# Designing an antibody Fv against acylphosphatase

The target is acylphosphatase from a Chlamydiota bacterium: MGGRLYLNKFSEEIQGSLILIGSSMLELHATVHGRVHAIGFRATTCSFAQQMSLKGLVRNKMDGSVEIIAQGKKELLEKLIDKLKSAFDQIEDIEIKYAEPKTSYEGFSISL

The starting heavy and light chains, each numbered sequentially: VH: EVQLVESGGGLVQPGGSLRLSCAASGFTFSVYDIHWVRQAPGKGLEWVGWIKPDSGKTDYADSVKGRFTISADTSKNTAYLQMNSLRAEDTAVYYCARKSFLDLYWGQGTLVTVSS VL: DIQMTQSPSSLSASVGDRVTITCRASQDVRSFLAWYQQKPGKAPKLLIYSASKLESGVPSRFSGSGSGTDFTLTISSLQPEDFATYYCQQNYKKPYTFGQGTKVEIK

Computed backbone of the complex, before any changes:
Amino acid sequence: MGGRLYLNKFSEEIQGSLILIGSSMLELHATVHGRVHAIGFRATTCSFAQQMSLKGLVRNKMDGSVEIIAQGKKELLEKLIDKLKSAFDQIEDIEIKYAEPKTSYEGFSISL
Amino acid sequence: EVQLVESGGGLVQPGGSLRLSCAASGFTFSVYDIHWVRQAPGKGLEWVGWIKPDSGKTDYADSVKGRFTISADTSKNTAYLQMNSLRAEDTAVYYCARKSFLDLYWGQGTLVTVSS
Amino acid sequence: DIQMTQSPSSLSASVGDRVTITCRASQDVRSFLAWYQQKPGKAPKLLIYSASKLESGVPSRFSGSGSGTDFTLTISSLQPEDFATYYCQQNYKKPYTFGQGTKVEIK
Repeated sequence: MGGRLYLNKFSEEIQGSLILIGSSMLELHATVHGRVHAIGFRATTCSFAQQMSLKGLVRNKMDGSVEIIAQGKKELLEKLIDKLKSAFDQIEDIEIKYAEPKTSYEGFSISL
Repeated sequence: EVQLVESGGGLVQPGGSLRLSCAASGFTFSVYDIHWVRQAPGKGLEWVGWIKPDSGKTDYADSVKGRFTISADTSKNTAYLQMNSLRAEDTAVYYCARKSFLDLYWGQGTLVTVSS
Repeated sequence: DIQMTQSPSSLSASVGDRVTITCRASQDVRSFLAWYQQKPGKAPKLLIYSASKLESGVPSRFSGSGSGTDFTLTISSLQPEDFATYYCQQNYKKPYTFGQGTKVEIK
């Protein structure tokens, strides 16, 4: 593995395997505020994330917010948040941070 | 780095046509909505329309509906604004912008002048 | 469509002044409001997103506040480079509409 990408660059229209070594993978930490419990928010988040092949989790927090941890290409992470904002009028604010991935997730799930 | 470059502006007579291009680089073009916004000389910003490049879905402001068409070629990372039946009031700087969920990232703009 | 109304339409101020610009939405837009600065001949530049969050590289003299329908952009100590036109934009629901602008001029 050695940090070397198997480059999609030699095929410009090109493979999503391009930035292989996880160097393009980011970890999104989002906190979603509003009336977002018990409205199908976590189930919808999980469905969207799985359709986009993102990994991580979504969970309710005791303060009434919802936490999303998602790993993938930054652009897909932004798309996830945009889809959620469009799907739920009840969202009042979204706090977003990006970090390097720390934990390996097998898929995307609802955590309790 | 993200870039949007508009081109194709110029002088055109009323009733004429012009096609603007918005060349994108530094991001995955098909993921983001592309918006067209215009600004008449000395005036504020006016939304013109948008396209979802992956689906081709569009929408337009009432002031341009039926006269303007937005399209995209994802293989060229380029959005287009086809302007027909141009009027003097269409004179403006035309910007393309990439829409994220929180904001717009703007190009530099291209000037369209509709005058006899 | 959600109408965005800025106040004032223009103002004159001196270097060092505190400047306040307001933006009112015709409907609740939650916190989904951005502020842009535009100088003549240039594209708009993002200053504030999500009502109060400062864009990277923007000086801390810029701040935003508000939620729902009433929002404020504040410049705590006006600098020569801050003479420009300022626009709010809601991005809660399409079409993502703009305020009419506020021109900040040298007194």

All structures and effects on binding described here are computed predictions, not laboratory measurements.

## The aromatic contacts and their neighbors

Problem 1. Is predicted binding enhanced by changing light phenylalanine 32 to methionine, light serine 50 to alanine and light tyrosine 96 to phenylalanine?

Solution. No, it is greatly diminished, and the start remains the parent sequence. Originally, light Phe32 rests against target Lys85 and Ile91, while the other two residues only graze the target. Losing that ring is a plausible cause, but the variant cannot be placed reliably.

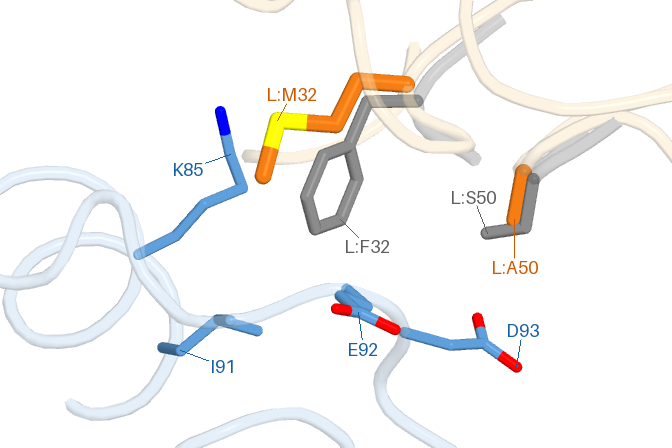
Light phenylalanine 32 to methionine and serine 50 to alanine, overlaid on the parent pose near target Lys85, Ile91 and Asp93 (old side chains gray, new orange, target blue). Throughout, dashed lines are the polar contacts of just the one model drawn; the text follows the consensus of the predictions, so the two can differ.

Problem 2. Is changing heavy threonine 28 to glutamine, heavy phenylalanine 101 to leucine and light tyrosine 92 to leucine harmful or helpful to the complex?

Solution. Very harmful, by prediction, with no dependable pose. In the parent sequence, which stays, heavy Phe101 covers a patch including target Ile81, Ile94 and Ile96. Heavy Thr28 hydrogen-bonds to target Glu75, and light Tyr92 to the backbone of target Asp89. Any of the substitutions could be responsible.

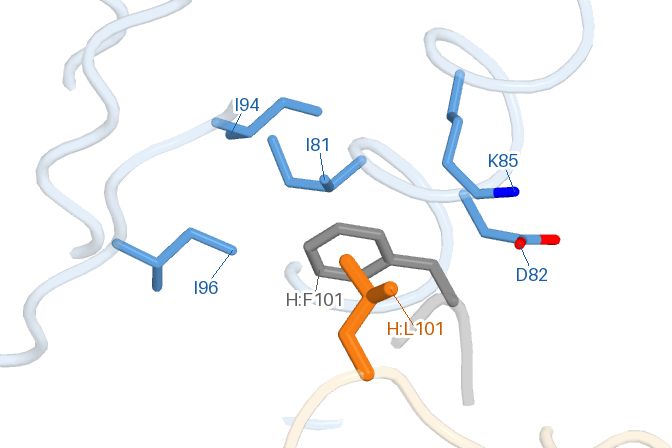
Heavy phenylalanine 101 to leucine, overlaid on the parent pose near target Ile81, Ile94 and Ile96.

Problem 3. Imagine changing only heavy valine 31 to phenylalanine, heavy tyrosine 32 to phenylalanine and heavy lysine 52 to glutamate. How would affinity compare?

Solution. Predicted affinity is higher, and this design becomes the parent sequence. Heavy Phe31 keeps valine's contacts with target Glu75 and Lys79 and also reaches Leu76. Heavy Phe32 gives up a hydrogen bond to target Glu78, and heavy position 52 makes no lasting contact. Elsewhere, heavy Leu102 meets target Ile96. Added hydrophobic packing may explain the gain, though no substitution is isolated.

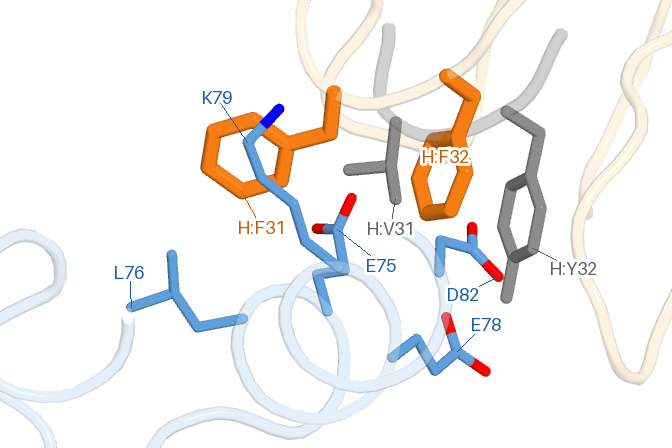
Heavy valine 31 and tyrosine 32, each to phenylalanine, near target Glu75, Leu76, Glu78 and Lys79.

## The light chain along the target's strand and loop

Problem 4. Does changing light arginine 30 to lysine and light glutamate 55 to glutamine cost any binding?

Solution. No, predicted binding improves, and both substitutions are carried forward. Light Lys30 still lies against target Glu92 but lacks arginine's hydrogen bond to the backbone of target Asp89. Light position 55 has no stable contact before or after, so the contacts do not explain the gain.

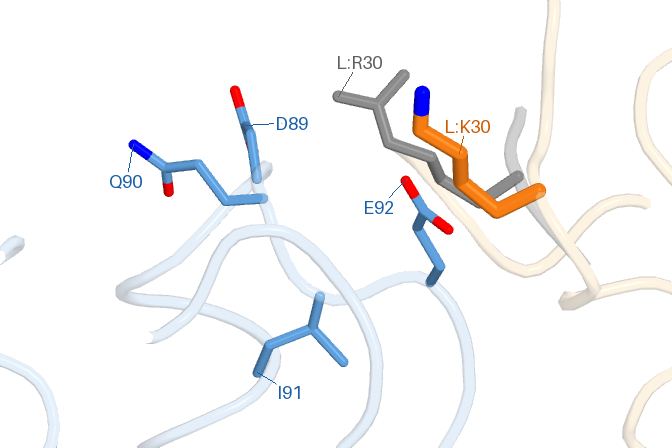
Light arginine 30 to lysine, near target Asp89 and Glu92.

Problem 5. Is binding enhanced by changing heavy phenylalanine 32 to tyrosine, heavy serine 100 to lysine and light phenylalanine 32 to tryptophan?

Solution. No, modelled binding is diminished, and the design is dropped. Light Trp32 extends to target Asp93 and Ile94, while heavy Tyr32 and Lys100 both engage target Glu78. However, heavy Arg98 loses its salt bridge to that glutamate, and heavy Leu102 leaves target Ile96 and Tyr98. The new contacts may displace more useful ones.

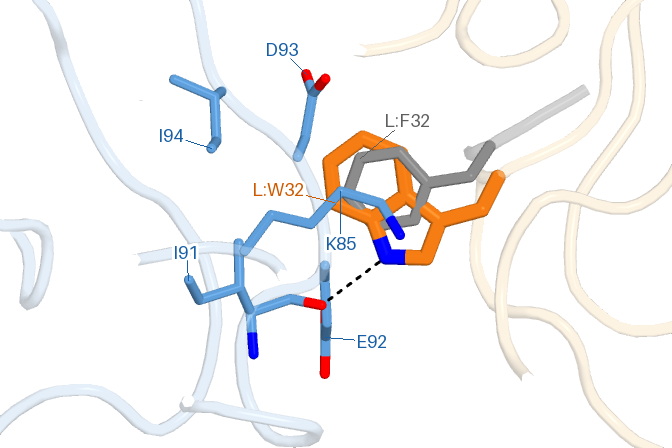
Light phenylalanine 32 to tryptophan, near target Lys85, Ile91, Asp93 and Ile94.

Problem 6. Is light serine 50 to tyrosine harmful or helpful?

Solution. It is predicted to be very harmful, so serine stays. Where serine only brushes target Asp93, tyrosine hydrogen-bonds to it and to the backbone of target Ile94. But the pose shifts, separating light Ser31 from target Asp93 and heavy Phe101 from target Lys85. The ring seems too bulky for this spot.

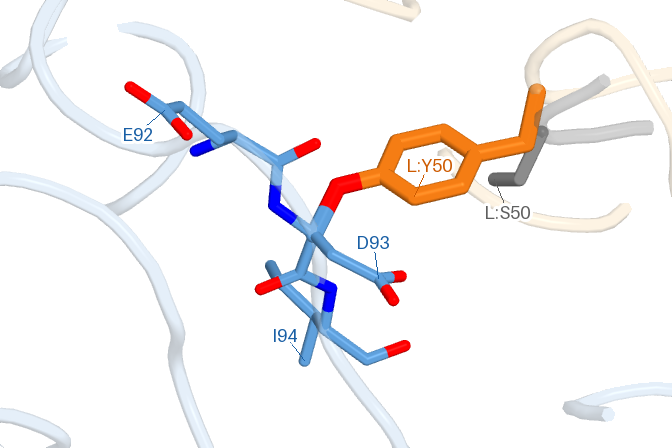
Light serine 50 to tyrosine, near target Glu92, Asp93 and Ile94.

Problem 7. Imagine a design differing from the parent sequence only by light tyrosine 92 to leucine. How would its affinity compare?

Solution. Expected affinity is lower, so tyrosine stays. The hydrogen bond to the backbone of target Asp89 disappears, as does the backbone pairing of light Ser31 with target Glu92. New bonds from the leucine backbone to target Lys85, and from light Lys30 to the target's loop, apparently do not compensate.

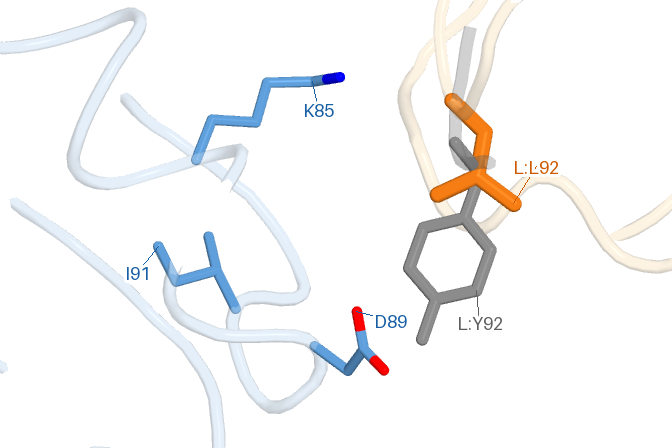
Light tyrosine 92 to leucine, near target Lys85, Asp89 and Ile91.

## The base of the third heavy loop and the rim

Problem 8. Does heavy arginine 98 to lysine cost any binding?

Solution. Yes, predicted binding drops, and arginine is retained. Arginine forms a salt bridge with target Glu78, which lysine hardly reaches. Since the charge is unchanged, arginine's length and broad guanidinium group probably matter.

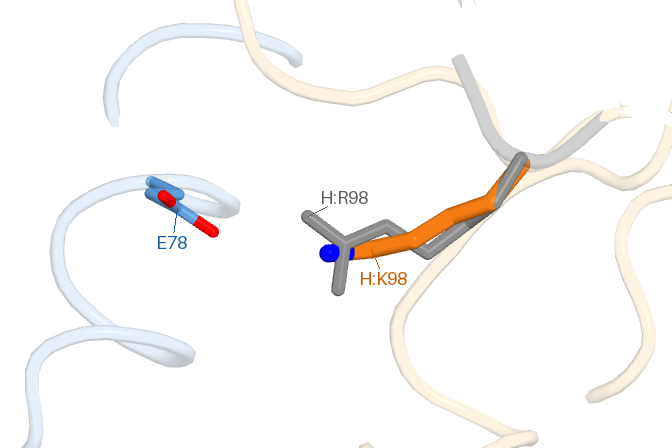
Heavy arginine 98 to lysine, near target Glu78.

Problem 9. Is binding enhanced by heavy arginine 98 to valine?

Solution. No, computed binding is sharply diminished, and arginine again stays. Short, uncharged valine cannot bridge to target Glu78, and heavy Leu102 loses target Tyr98. A new hydrogen bond from heavy Ser100 to that glutamate seems a poor replacement for the charge pair.

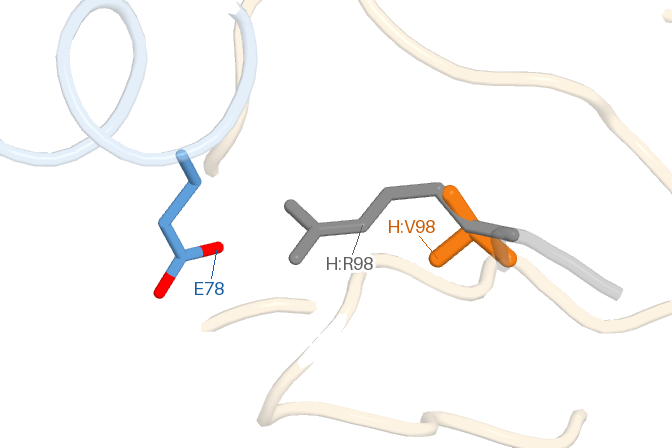
Heavy arginine 98 to valine, near target Glu78.

Problem 10. Is changing heavy phenylalanine 27 to leucine, light lysine 53 to arginine and light tyrosine 96 to arginine harmful or helpful?

Solution. Very harmful to the modelled complex, so none is kept. Light Arg53 retains the salt bridge to target Asp93 and adds Glu95, while heavy position 27 stays marginal. Light Arg96, however, puts positive charge beside target Lys85, and repulsion may outweigh the added bridge.

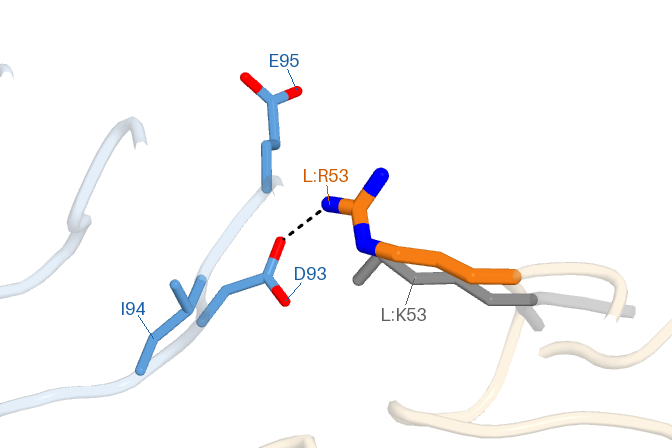
Light lysine 53 to arginine, near target Asp93 and Glu95.

Problem 11. Imagine changing heavy glycine 26 to lysine, heavy phenylalanine 31 to isoleucine and light serine 31 to proline. How would affinity compare?

Solution. Predicted affinity is far lower, and the parent sequence stands. Proline has neither a backbone NH nor a hydroxyl, and light Ser31's hydrogen bonds to target Glu92 and Asp93 vanish. Heavy Ile31 misses target Leu76, which phenylalanine reaches. Both losses could contribute, while heavy position 26 stays out of contact.

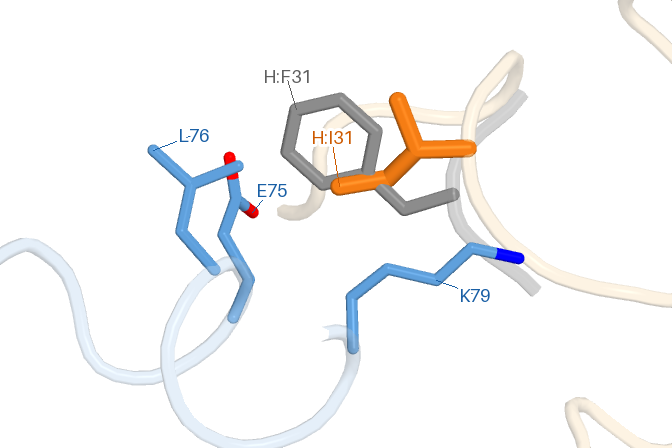
Heavy phenylalanine 31 to isoleucine, near target Glu75, Leu76 and Lys79.

Problem 12. Does heavy leucine 104 to isoleucine cost any binding?

Solution. No, it gains predicted binding and joins the parent sequence. Neither residue touches the target consistently, so contacts offer no explanation. Isoleucine might support the loop carrying heavy Phe101.

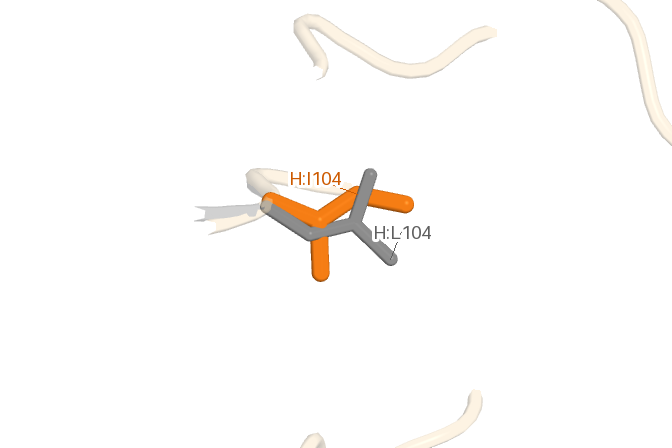
Heavy leucine 104 to isoleucine, with no target residue close enough to draw.

Problem 13. Is binding enhanced by changing light lysine 53 to arginine and light tyrosine 96 to serine?

Solution. No, expected binding is diminished, and neither is kept. Light Arg53 holds the bridge to target Asp93 and adds contacts with Ile94 and Glu95, while light Ser96 loses tyrosine's glancing contact with target Lys85. Every design replacing light Tyr96 so far fares worse, suggesting a structural role, but none changes it alone.

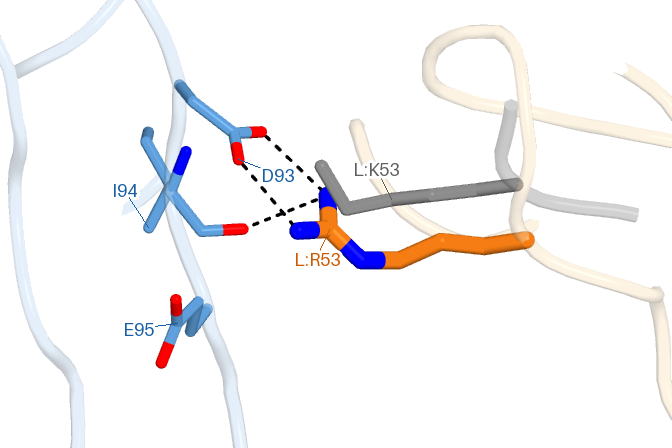
Light lysine 53 to arginine, near target Asp93, Ile94 and Glu95.

## Across the target's helix and strand

Problem 14. Is changing heavy aspartate 54 to lysine, light phenylalanine 32 to tyrosine and light tyrosine 92 to asparagine harmful or helpful?

Solution. Strongly harmful in the prediction, so the design is dropped. Reversing the charge at heavy position 54 removes a salt bridge to target Lys79. Light Asn92 falls short of target Asp89, which also loses its bridge to light Lys93. Light Tyr32 bonds to the backbone of target Ile91 but packs less widely. The damage is probably shared.

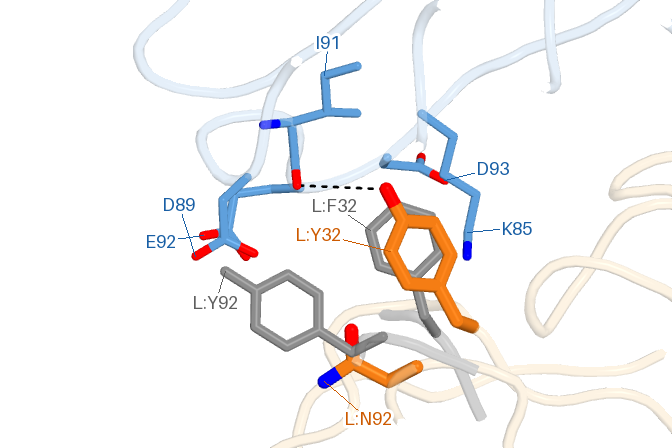
Light phenylalanine 32 to tyrosine and tyrosine 92 to asparagine, near target Lys85, Asp89 and Ile91.

Problem 15. Imagine changing only heavy phenylalanine 31 to proline and light serine 31 to alanine. How would affinity compare?

Solution. Computed affinity is lower, and the parent sequence stays. Heavy Pro31 loses target Leu76 and Lys79, and nearby heavy Thr28 releases target Glu75. Light Ala31 preserves backbone pairing with target Glu92 but lacks the hydroxyl that bonds to Asp93. Either substitution could account for the decline.

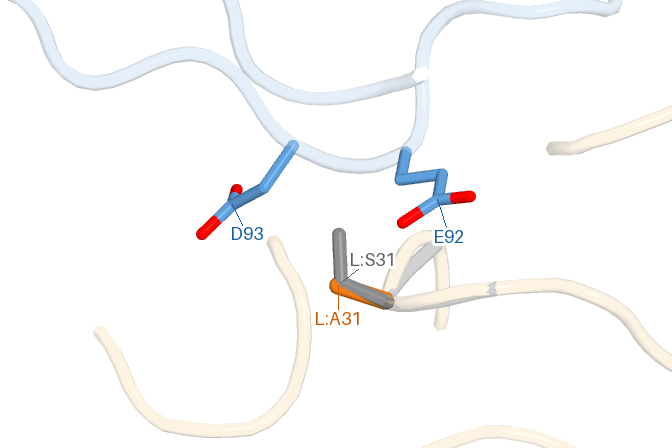
Light serine 31 to alanine, near target Glu92 and Asp93.

Problem 16. Does changing heavy phenylalanine 31 to histidine, heavy phenylalanine 101 to threonine and light phenylalanine 32 to leucine cost any binding?

Solution. Yes, much predicted binding is lost, and none is kept. Heavy His31 retains its neighbors, but heavy Thr101 abandons target Ile94 and Ile96, and light Leu32 only skims target Lys85, Ile91 and Glu92. New hydrogen bonds to target Glu75 and Asp82 seem unable to replace broad aromatic packing.

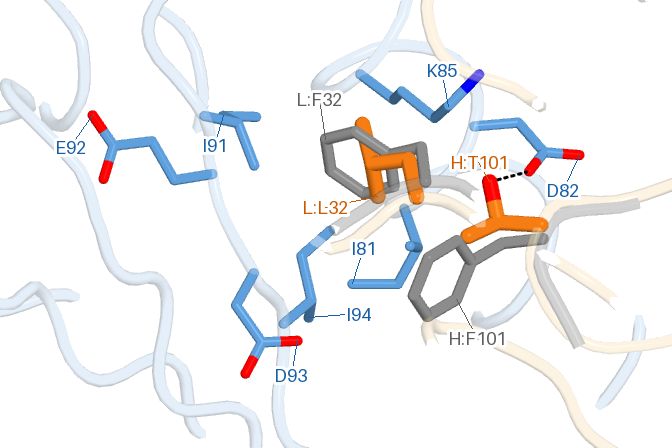
Heavy phenylalanine 101 to threonine and light phenylalanine 32 to leucine, near target Lys85, Ile91, Ile94 and Ile96.

Problem 17. Is binding enhanced by changing heavy threonine 28 to histidine and heavy arginine 98 to threonine?

Solution. No, modelled binding is greatly diminished, and the design is discarded. No trustworthy pose emerges, so the new contacts are unknown. Removing the charge that pairs with target Glu78 fits the earlier losses at heavy position 98, though disturbing heavy Thr28's bonds to target Glu75 may also matter.

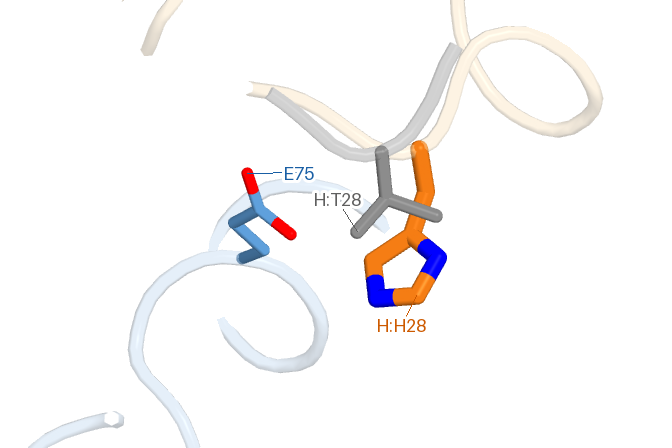
Heavy threonine 28 to histidine, overlaid on the parent pose near target Glu75.

Problem 18. Is heavy phenylalanine 101 to tyrosine harmful or helpful?

Solution. Neither: it is predicted to be roughly neutral, and phenylalanine stays. Tyrosine preserves the packing against target Ile81, Lys85, Ile94 and Ile96 and adds a hydrogen bond to the Ile94 backbone. That bond may only repay the cost of stripping water from the hydroxyl.

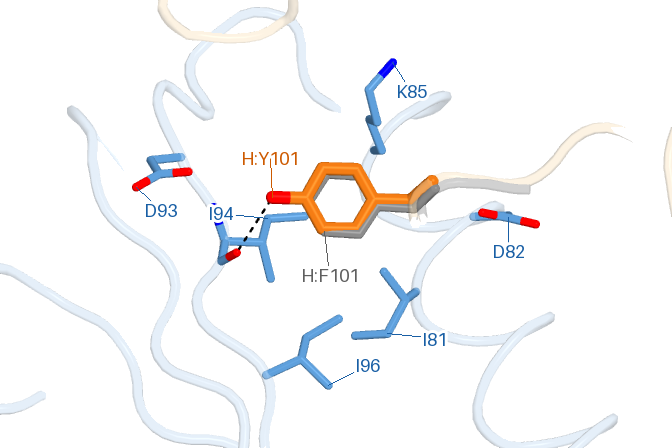
Heavy phenylalanine 101 to tyrosine, near target Ile81, Lys85, Ile94 and Ile96.

## The whole interface

The best is design 12, which includes the substitutions of designs 3 and 4 and is predicted to bind far better than the start: VH: EVQLVESGGGLVQPGGSLRLSCAASGFTFSFFDIHWVRQAPGKGLEWVGWIEPDSGKTDYADSVKGRFTISADTSKNTAYLQMNSLRAEDTAVYYCARKSFLDIYWGQGTLVTVSS VL: DIQMTQSPSSLSASVGDRVTITCRASQDVKSFLAWYQQKPGKAPKLLIYSASKLQSGVPSRFSGSGSGTDFTLTISSLQPEDFATYYCQQNYKKPYTFGQGTKVEIK

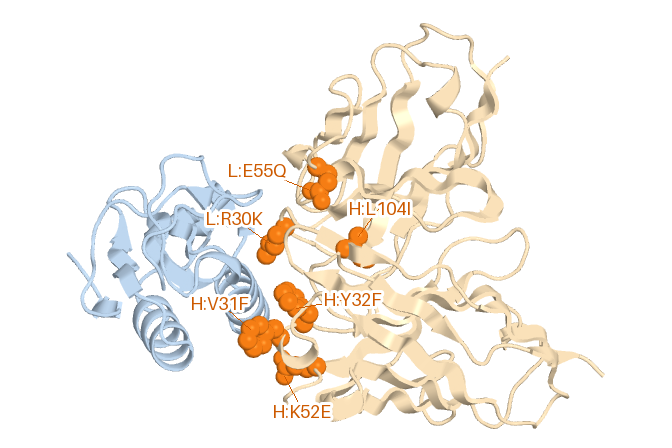
The final complex, with the target pale blue, the binder pale orange and side chains differing from the start as orange spheres.

The predictions favor an aromatic center: phenylalanine or tyrosine at heavy 101 over target Ile81, Ile94 and Ile96, and phenylalanine at light 32 against target Lys85 and Ile91. Phenylalanines at heavy 31 and 32 appear to suit the target's helix, though that evidence comes from combined substitutions. Away from direct contact, isoleucine is favored over leucine at heavy 104.

Around the center, they favor well-placed polar partners. Single substitutions support heavy Arg98 opposite target Glu78, light Tyr92 beside target Asp89, and a small serine at light 50. Combined ones suggest keeping heavy Thr28 for target Glu75, heavy Asp54 for target Lys79, and light Ser31 for target Glu92 and Asp93.

They disfavor shortening heavy Arg98, a bulky ring at light 50 and, less certainly, proline at position 31 of either chain or positive charge at light 96. Extra hydrogen bonds and salt bridges are not expected to help when they displace existing contacts.